The target was a RimJ/RimL family protein N-acetyltransferase from Cytophagales.

Target sequence: MITLAPLRPEHVGHFYRWIRDPEVIEYSLSAFQTMTTEAQIDDWFARTLRDDSSLNLGVFRQGTNELLGYAGISGISRLNQSGEYFIFLGERACWGQGVGTEVTKQVLVLGFTQLHLNRIMLTVSEPNVGGVRAYEKAGFRVEGRLREACLRNGQFHDKLIMSVLKAEW

Starting binder: GKTFEEKQRELLRRLLAADSSIKRVAIGIEANHVVSARKAKGPLTRREREAAEEFARAYLEALRQ

Co-folded model of the target and the binder:
């Protein structure tokens, strides 16, 4: 249902629209909580395109050029053979359809088989029930809790720490 | 624009110059996208297949690091 492919400069406009949607950014990546102008988004996107220390991929509807979001692995440690999974789906129309689970499974394949990682982890805001379920379906298990680790809409929420080990995958 | 073979040769040059596994994986994903886009227009010619196979062999070798 989706294809992972490189982000291109022409994709930046989608992020202008997504960043302005409160429901899209509510429990999204921390970087998006502070970007409010097109210039800030341009700078962030240019850095993301040039980022050689993370795997950063566009999420496209299969068979189309319709960008749905981006995903990948950051915080990669060659010493510890580990990384942090991230996903951002900006198109609300694709939520609740298994897209998050499918993207997560595809990125895990890349991380374990091509980047030779042993451990892939993530954090997710506890109220993001859809995200938690998608990660569980992809094989992640809760391993811990970061007390009041995010502030959204004036409220502190816990984050769950979830992970998958290569041996479990 | 560039032919499929020229795109594959550029991808191979970038793969061989890449200094991290992260870059190599990203280049591999781009190469798969280029192949998929070309195949949507019909079967690969012999020369096109040979170019794609040359990239694929180099990519598999790079993953063994």
């Amino acid at each position: 249902m989706i294809t992972l492919a490189p982000l291109r400069p022409e994709h930046v406009g989608h992020f202008y629209r997504w960043i302005r949607d409160p429901e899209v950014i509510e429990y999204s990546l921390s970087a998006f909580q502070t970007m409010t102008t097109e210039a800030q988004i341009d700078d962030w996107f240019a850095r993301t395109l040039r980022d050689d220390s993370s795997l950063n991929l566009g999420v496209f509807r299969q068979g189309t050029n319709e960008l749905l979001g981006y995903a990948g692995i950051s915080g990669i440690s060659r010493l510890n053979q580990s990384g942090e999974y991230f996903i951002f789906l900006g198109e609300r129309a694709c939520w609740g359809q298994g897209v998050g689970t499918e993207v997560t499974k595809q990125v895990l394949v890349l991380g374990f088989t091509q980047l030779h990682l042993n451990r892939i982890m993530l954090t997710v805001s506890e109220p993001n029930v859809g995200g938690v379920r998608a990660y569980e379906k992809a094989g992640f298990r809760v391993e811990g809790r970061l007390r009041e680790a995010c502030l959204r809409n004036g409220q502190f929420h816990d984050k769950l720490i979830m992970s998958v080990l290569k041996a479990e995958w | 624009g560039k032919t499929f073979e020229e795109k594959q040769r550029e991808l191979l040059r970038r793969l061989l110059a890449a200094d991290s596994s992260i870059k190599r994986v990203a280049i591999g994903i781009e190469a798969n996208h280029v192949v998929s886009a070309r195949k949507a227009k019909g079967p690969l010619t012999r020369r096109e297949r040979e170019a794609a196979e040359e990239f694929a062999r180099a990519y598999l070798e790079a993953l063994r690091q």

All structures and binding outcomes here were computed predictions, and none was measured in an experiment.

## Variant 1

K23D+H33S+L63I was far inferior to the starting design by the score, and the binder could no longer be placed confidently. Binder K23 had formed a salt bridge with target D52, so aspartate probably replaced attraction with repulsion. Binder H33 had rested on target A5, and binder L63 on target Q114, with a backbone hydrogen bond to H116. Any of the edits could have contributed.

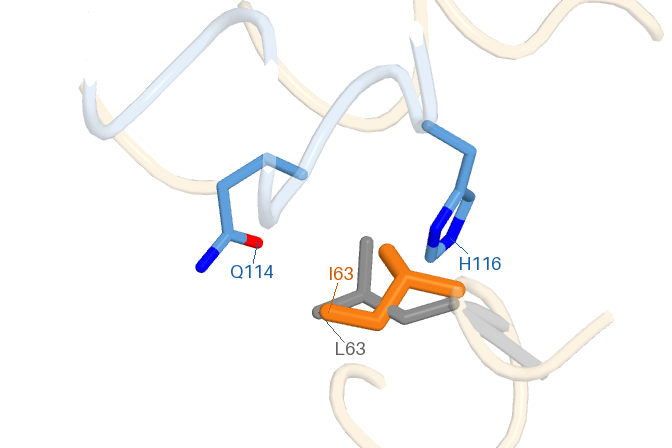
L63I near target Q114 and H116, with the old side chain gray, the new one orange and target residues blue. Here and below, any dashes link polar atoms that lie close in one sampled model; the text counts only contacts that most of the models share.

## Variant 2

By the score, I29D was far inferior. I29, in the binder's second helix, had packed against target L57 and L110, and with aspartate there was no reliable pose. Burying a charge against leucines costs it its water and offers no polar partner, which likely explained the loss.

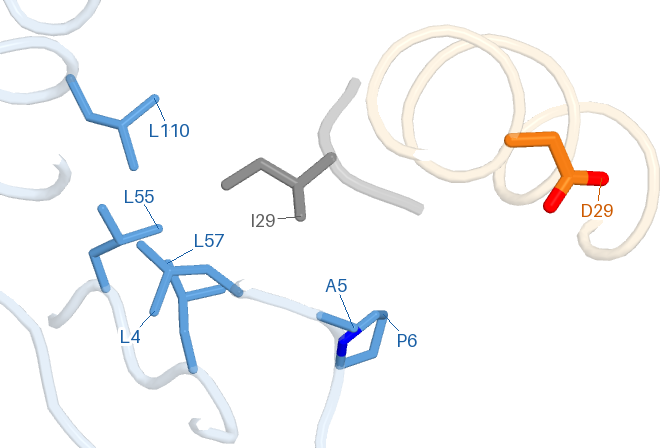
I29D overlaid on the earlier pose, near target L55, L57 and L110.

## Variant 3

S21M+E30Y+L63Y also proved far inferior, leaving the binding mode uncertain. Binder S21 had only grazed target R78 and L115, but binder E30 had lain against target P6 and paired with R8. Tyrosine removed that charge, while a second tyrosine put a bulky ring where L63 had met target Q114. The effects could not be separated.

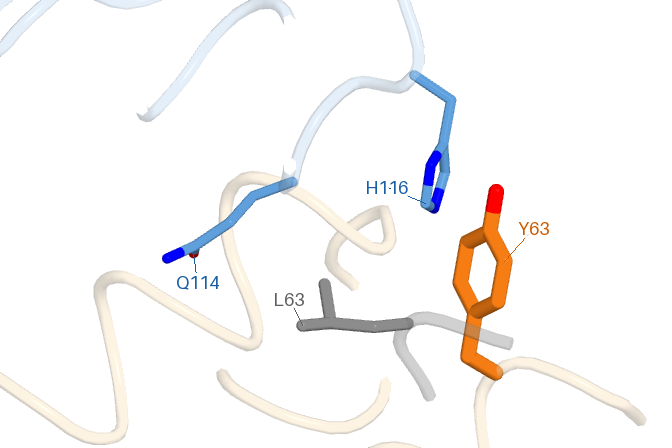
L63Y superimposed on the earlier pose beside target Q114 and H116.

## Variant 4

H33N+Y59R+L63I was inferior by the score. Binder N33 only brushed target T3, L4 and A5, whereas histidine had packed on A5. In the binder's third helix, R59 kept a hydrogen bond to target Q114 and I63 kept the backbone bond to target H116, but neither packed against Q114. With those bonds intact, lost packing was the likelier cause.

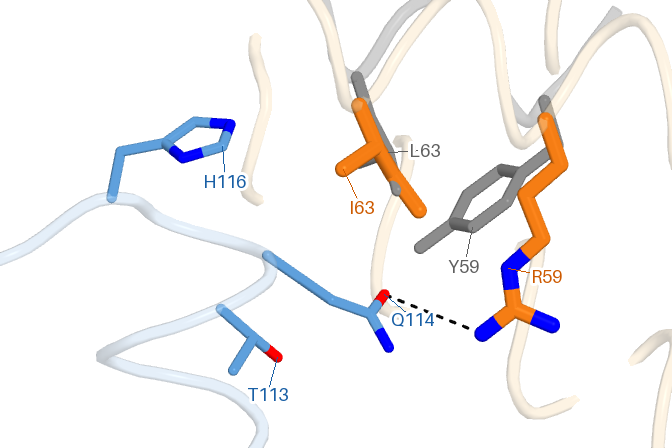
L63I and Y59R with target T113, Q114 and H116.

## Variant 5

K7Q+S21P+L60E was about level with the running best, still the starting design. Binder positions 7 and 60 had no consistent target contact before or after. Proline at 21 settled against target R78, which serine had hardly reached, without a net gain. Proline often fits near the start of a helix, which may be why it was tolerated.

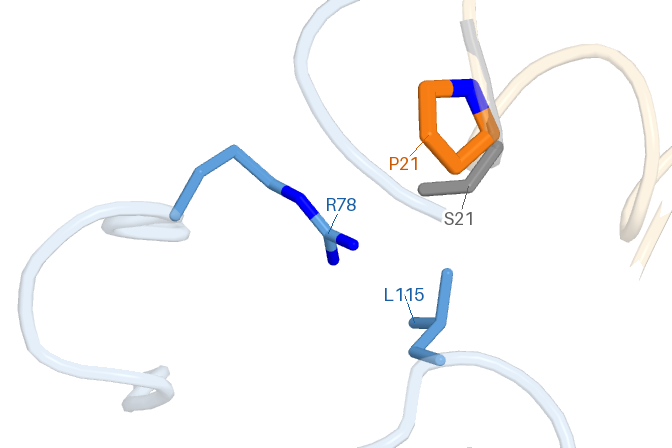
S21P next to target R78 and L115.

## Variant 6

I29V was far superior by the score and became the running best. Valine kept the contacts with target L57 and L110 and added one with L4. Since the smaller side chain reached more of this hydrophobic patch, isoleucine's extra carbon may have kept the helix from seating closely.

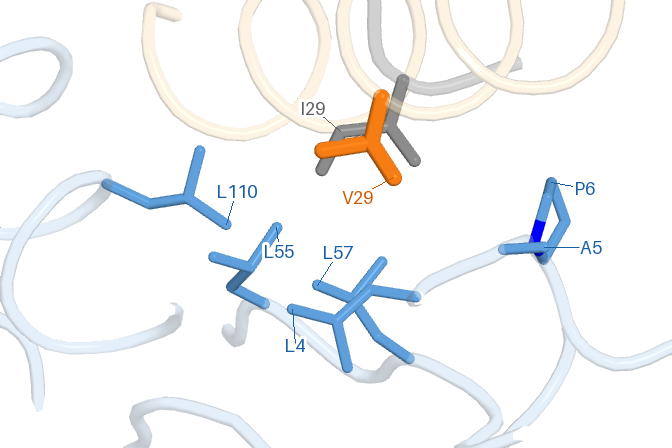
I29V among target L4, L57 and L110.

## Variant 7

Against the new running best, S21T+V29K+L63K was far inferior, with no trustworthy pose. Binder V29 had sat among target L4, L57 and L110, and lysine brought both length and charge to that patch. This echoed I29D, although the edits at binder 21 and at 63, where leucine had met target Q114, may also have mattered.

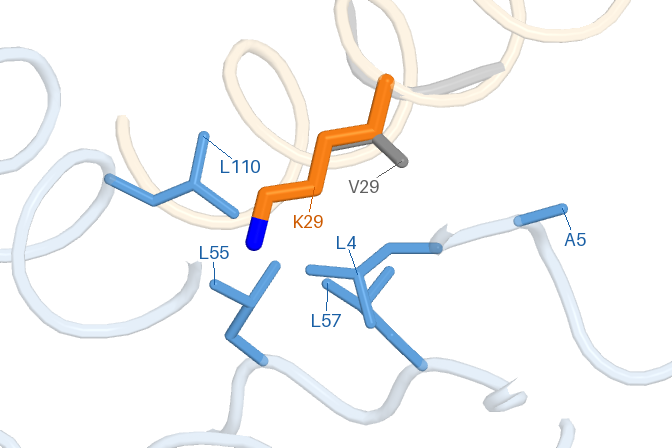
V29K laid over the earlier pose, near target L4, L57 and L110.

## Variant 8

The score rated S20H+K23P+E30R far inferior. No dependable complex emerged. Binder S20, in a loop, had scarcely touched target D52, but the other edits removed the side chains that formed salt bridges to target D52 and R8. Proline might also have distorted the helix, and binder R30 could have repelled R8.

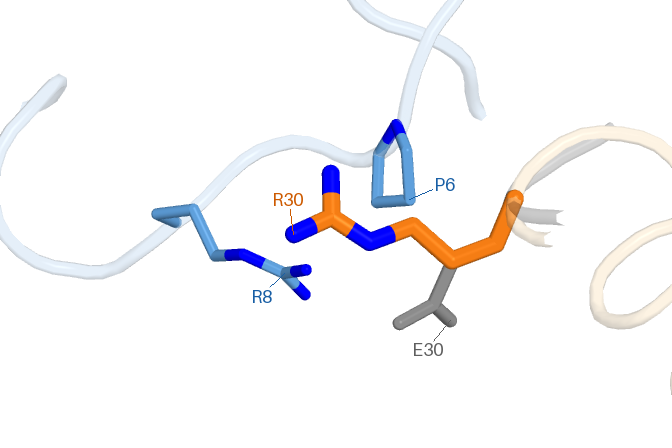
E30R placed on the earlier pose beside target P6 and R8.

## Variant 9

S21P+A56Q+L60E left the score essentially unchanged and was not kept. Binder P21 again leaned on target R78, while binder positions 56 and 60 remained without steady target contacts. Binder Y59 stopped packing against target Q114, so a small gain and a small loss may have cancelled.

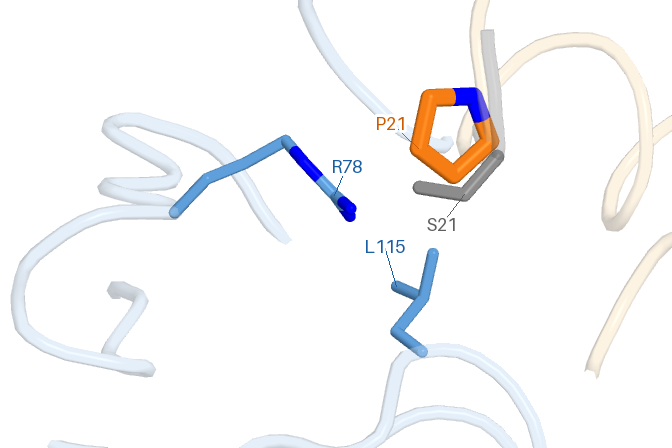
S21P with target R78 and L115.

## Variant 10

I22H was far inferior to the running best by the score. Binder I22 had nestled against target S53, S54 and I76, and histidine left the placement unresolved. Its flat, polar ring was presumably a poor substitute for a branched aliphatic group beside I76.

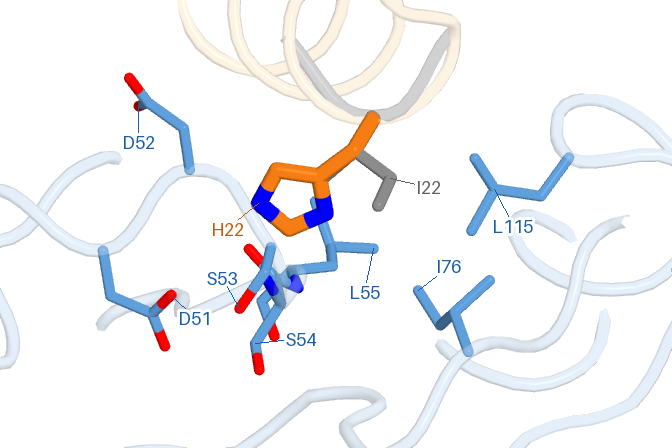
I22H overlaid on the earlier pose, near target S53, S54 and I76.

## Variant 11

E30M came out far inferior too, without a convincing pose. Methionine could in principle have covered target P6 as glutamate had, but it could not form the salt bridge with target R8. This single edit suggested that the acidic group mattered in this design.

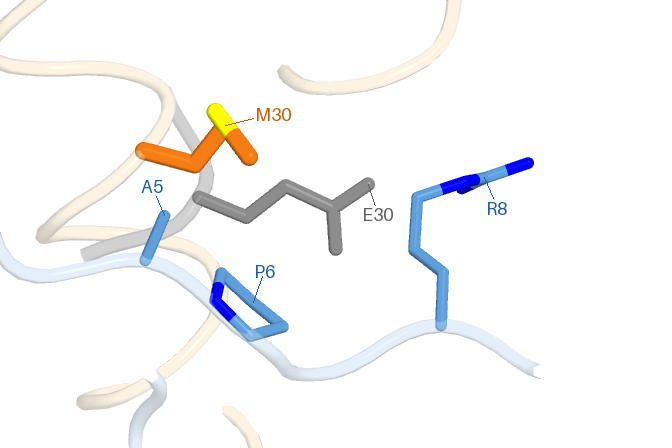
E30M near target A5, P6 and R8.

## Variant 12

By the score, K23A+E30Q+Y59Q was far inferior. Binder A23 lost target D52, binder Q30 stayed on target P6 but lost the R8 salt bridge, and binder Q59 no longer held target Q114. The backbone bond from binder L63 to target H116 also disappeared. A new contact between binder V25 and target L110 evidently did not compensate.

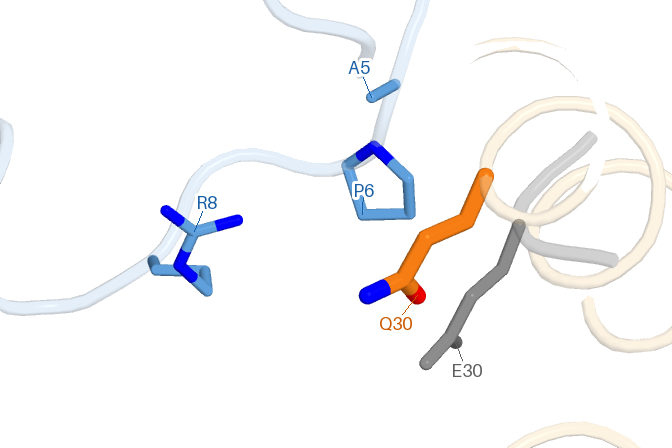
E30Q alongside target A5, P6 and R8.

## Variant 13

S21L was superior by the score and joined I29V in the running best. Where serine had only skimmed target R78 and L115, leucine packed against L115. It probably helped by covering that hydrophobic side chain, a contact that proline's packing on R78 had not supplied.

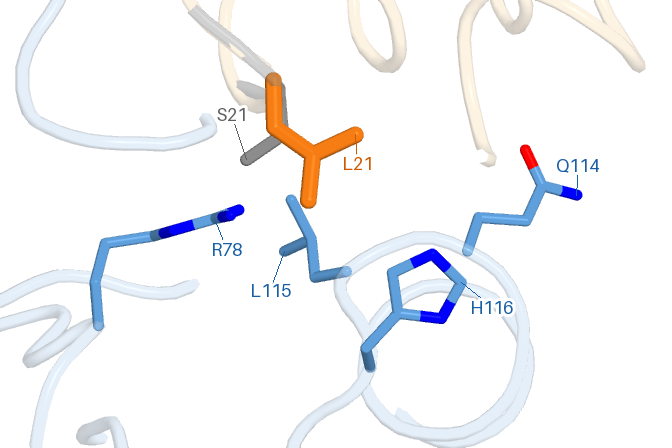
S21L near target R78, Q114, L115 and H116.

## Variant 14

K23N was inferior to the updated running best. Lysine had packed against target D52 and formed a salt bridge with it, while the shorter, neutral asparagine hardly reached it. Binder D19 also now lay close to D52, so an attractive charge pair seemed to have given way to a repulsive one.

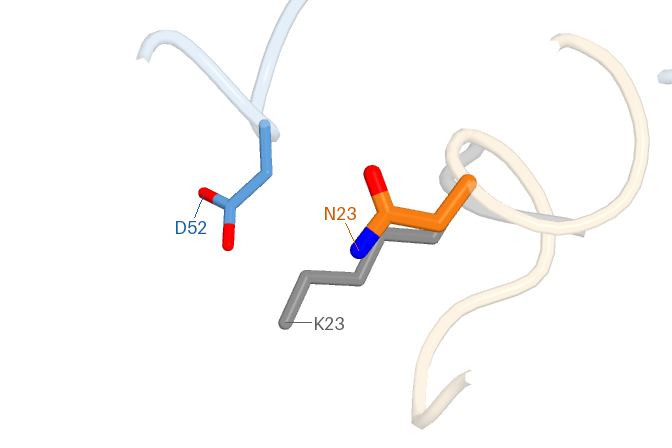
K23N and target D52.

## Variant 15

I22M+K23R+E30K was far inferior by the score. Binder M22 kept target S53, S54 and I76 and added D52, L55 and L115, while binder R23 preserved the D52 salt bridge. However, binder K30 kept only the packing on target P6, and binder V25 lost target L55. Reversing the charge near target R8 was a plausible cause, though it was not isolated. Broader contact at position 22 did not rescue the variant.

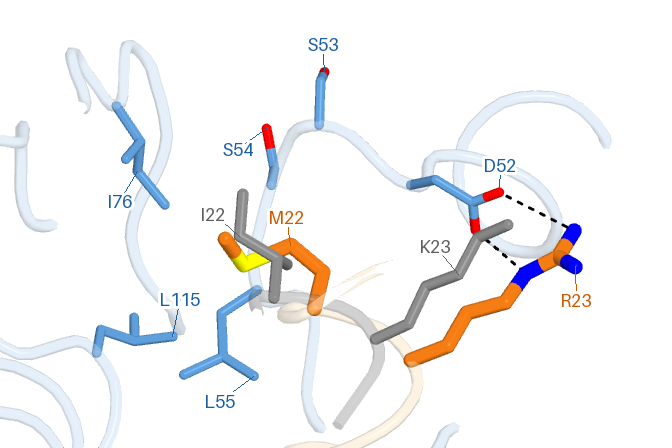
I22M and K23R with target D52, S53, S54, L55, I76 and L115.

## Variant 16

S20Y+L21K+K23H ranked as far inferior, and its pose was uncertain. Lysine replaced the binder leucine that had covered target L115, bringing a positive charge near target R78. Histidine, mostly neutral, was unlikely to sustain the salt bridge to target D52. What tyrosine did in the binder's loop was unclear.

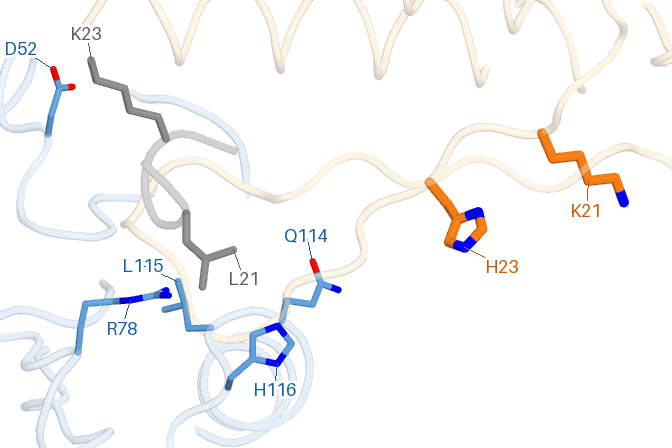
L21K and K23H superimposed on the earlier pose, near target D52, R78 and L115.

## Variant 17

The score put I22Y+K23G+L63S far below the running best, another inferior variant with no settled placement. Tyrosine may have been too bulky beside target S53, S54 and I76. Glycine removed the partner of target D52 and could have loosened the helix, while serine offered little to pack against target Q114.

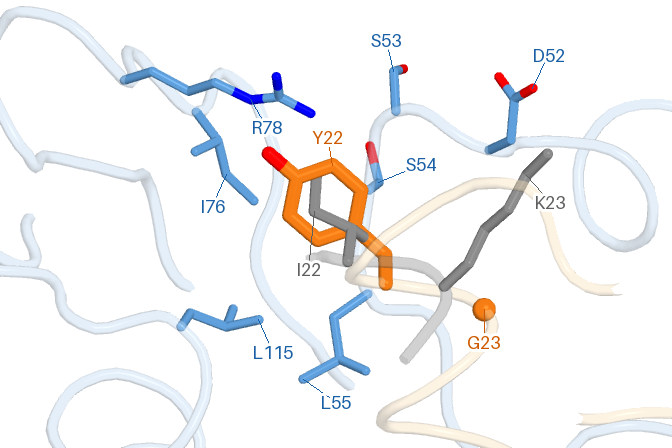
I22Y and K23G near target D52, S53, S54 and I76.

## Variant 18

S36V was far inferior by the score and lacked a credible pose. Binder S36 had made no steady contact with the target, so the contacts did not explain this result.

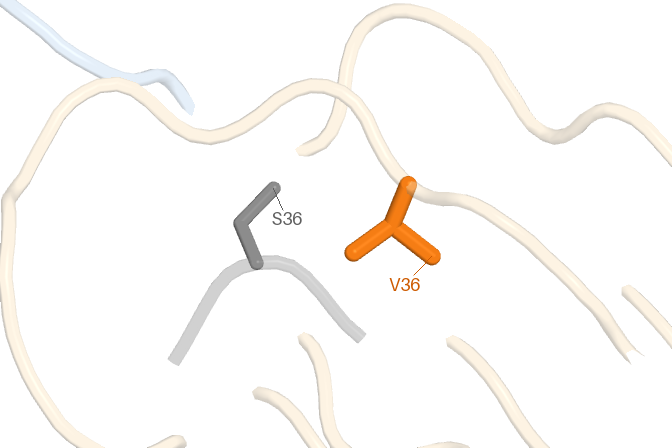
S36V laid over the earlier pose, with no target residue close enough to draw.

## Variant 19

A26R+V29A+A37M was superior by the score, and all three edits were kept. Binder A26 had barely met target L55, whereas arginine packed on P6 and gave D52 a second salt bridge. Binder M37 reached the target loop at G63, T64 and N65, which alanine had not engaged. Binder A29 retained L57 but gave up L4 and L110.

Elsewhere, binder V25 picked up target L110, binder H33 gained a hydrogen bond to target T3 and packing on F60, and binder I22 lost target S54. The helix may have reseated slightly, but no single edit could be credited.

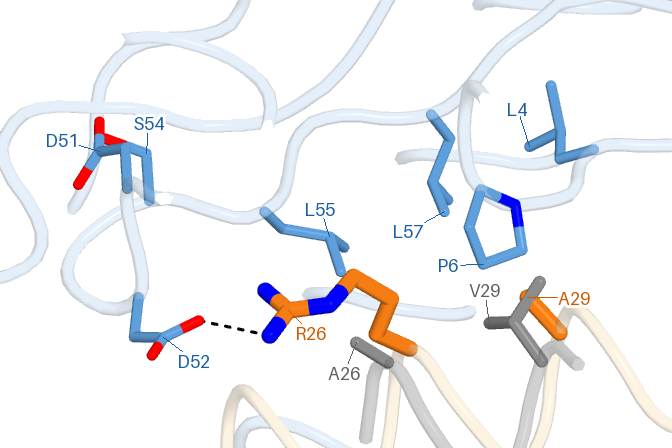
V29A and A26R near target L4, P6, D52, L55 and L57.

## The resulting design

The overall best was variant 19, carrying S21L+A26R+I29A+A37M relative to the start. It was far superior to the starting design by the score, with a confidently predicted interface.

Final binder: GKTFEEKQRELLRRLLAADSLIKRVRIGAEANHVVSMRKAKGPLTRREREAAEEFARAYLEALRQ

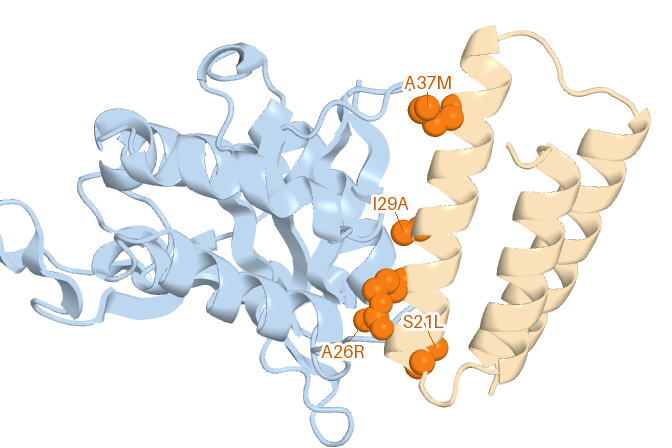
The final complex, with the target pale blue, the binder pale orange and side chains that differ from the start as orange spheres.

The predictions favored a mainly hydrophobic face on the binder's second helix: L21 on target L115, I22 on S53 and I76, and V25 on L55, L110, Q114 and L115. Position 29, facing target L57, did best when small and nonpolar. Valine beat isoleucine directly, while alanine was tried only with other edits.

Around that face, the predictions favored positive side chains toward target D52, supplied by binder K23 and R26. Every variant that replaced binder E30 was far inferior, although in the final model it kept only its packing on target P6, without the R8 salt bridge.

Further along, binder H33 hydrogen-bonded to target T3 and N65 and packed on A5 and F60. Binder S36 now hydrogen-bonded to target Q62 and the G63 backbone, with binder M37 and A40 resting on the same loop. On the third helix, Y59 and L63 held target Q114, with a backbone bond from L63 to H116.

The predictions argued against charge at binder position 29, histidine at 22, valine at 36, and loss of the positive charge at 23 or the glutamate at 30. Less directly, they also discouraged giving up the packing on target Q114.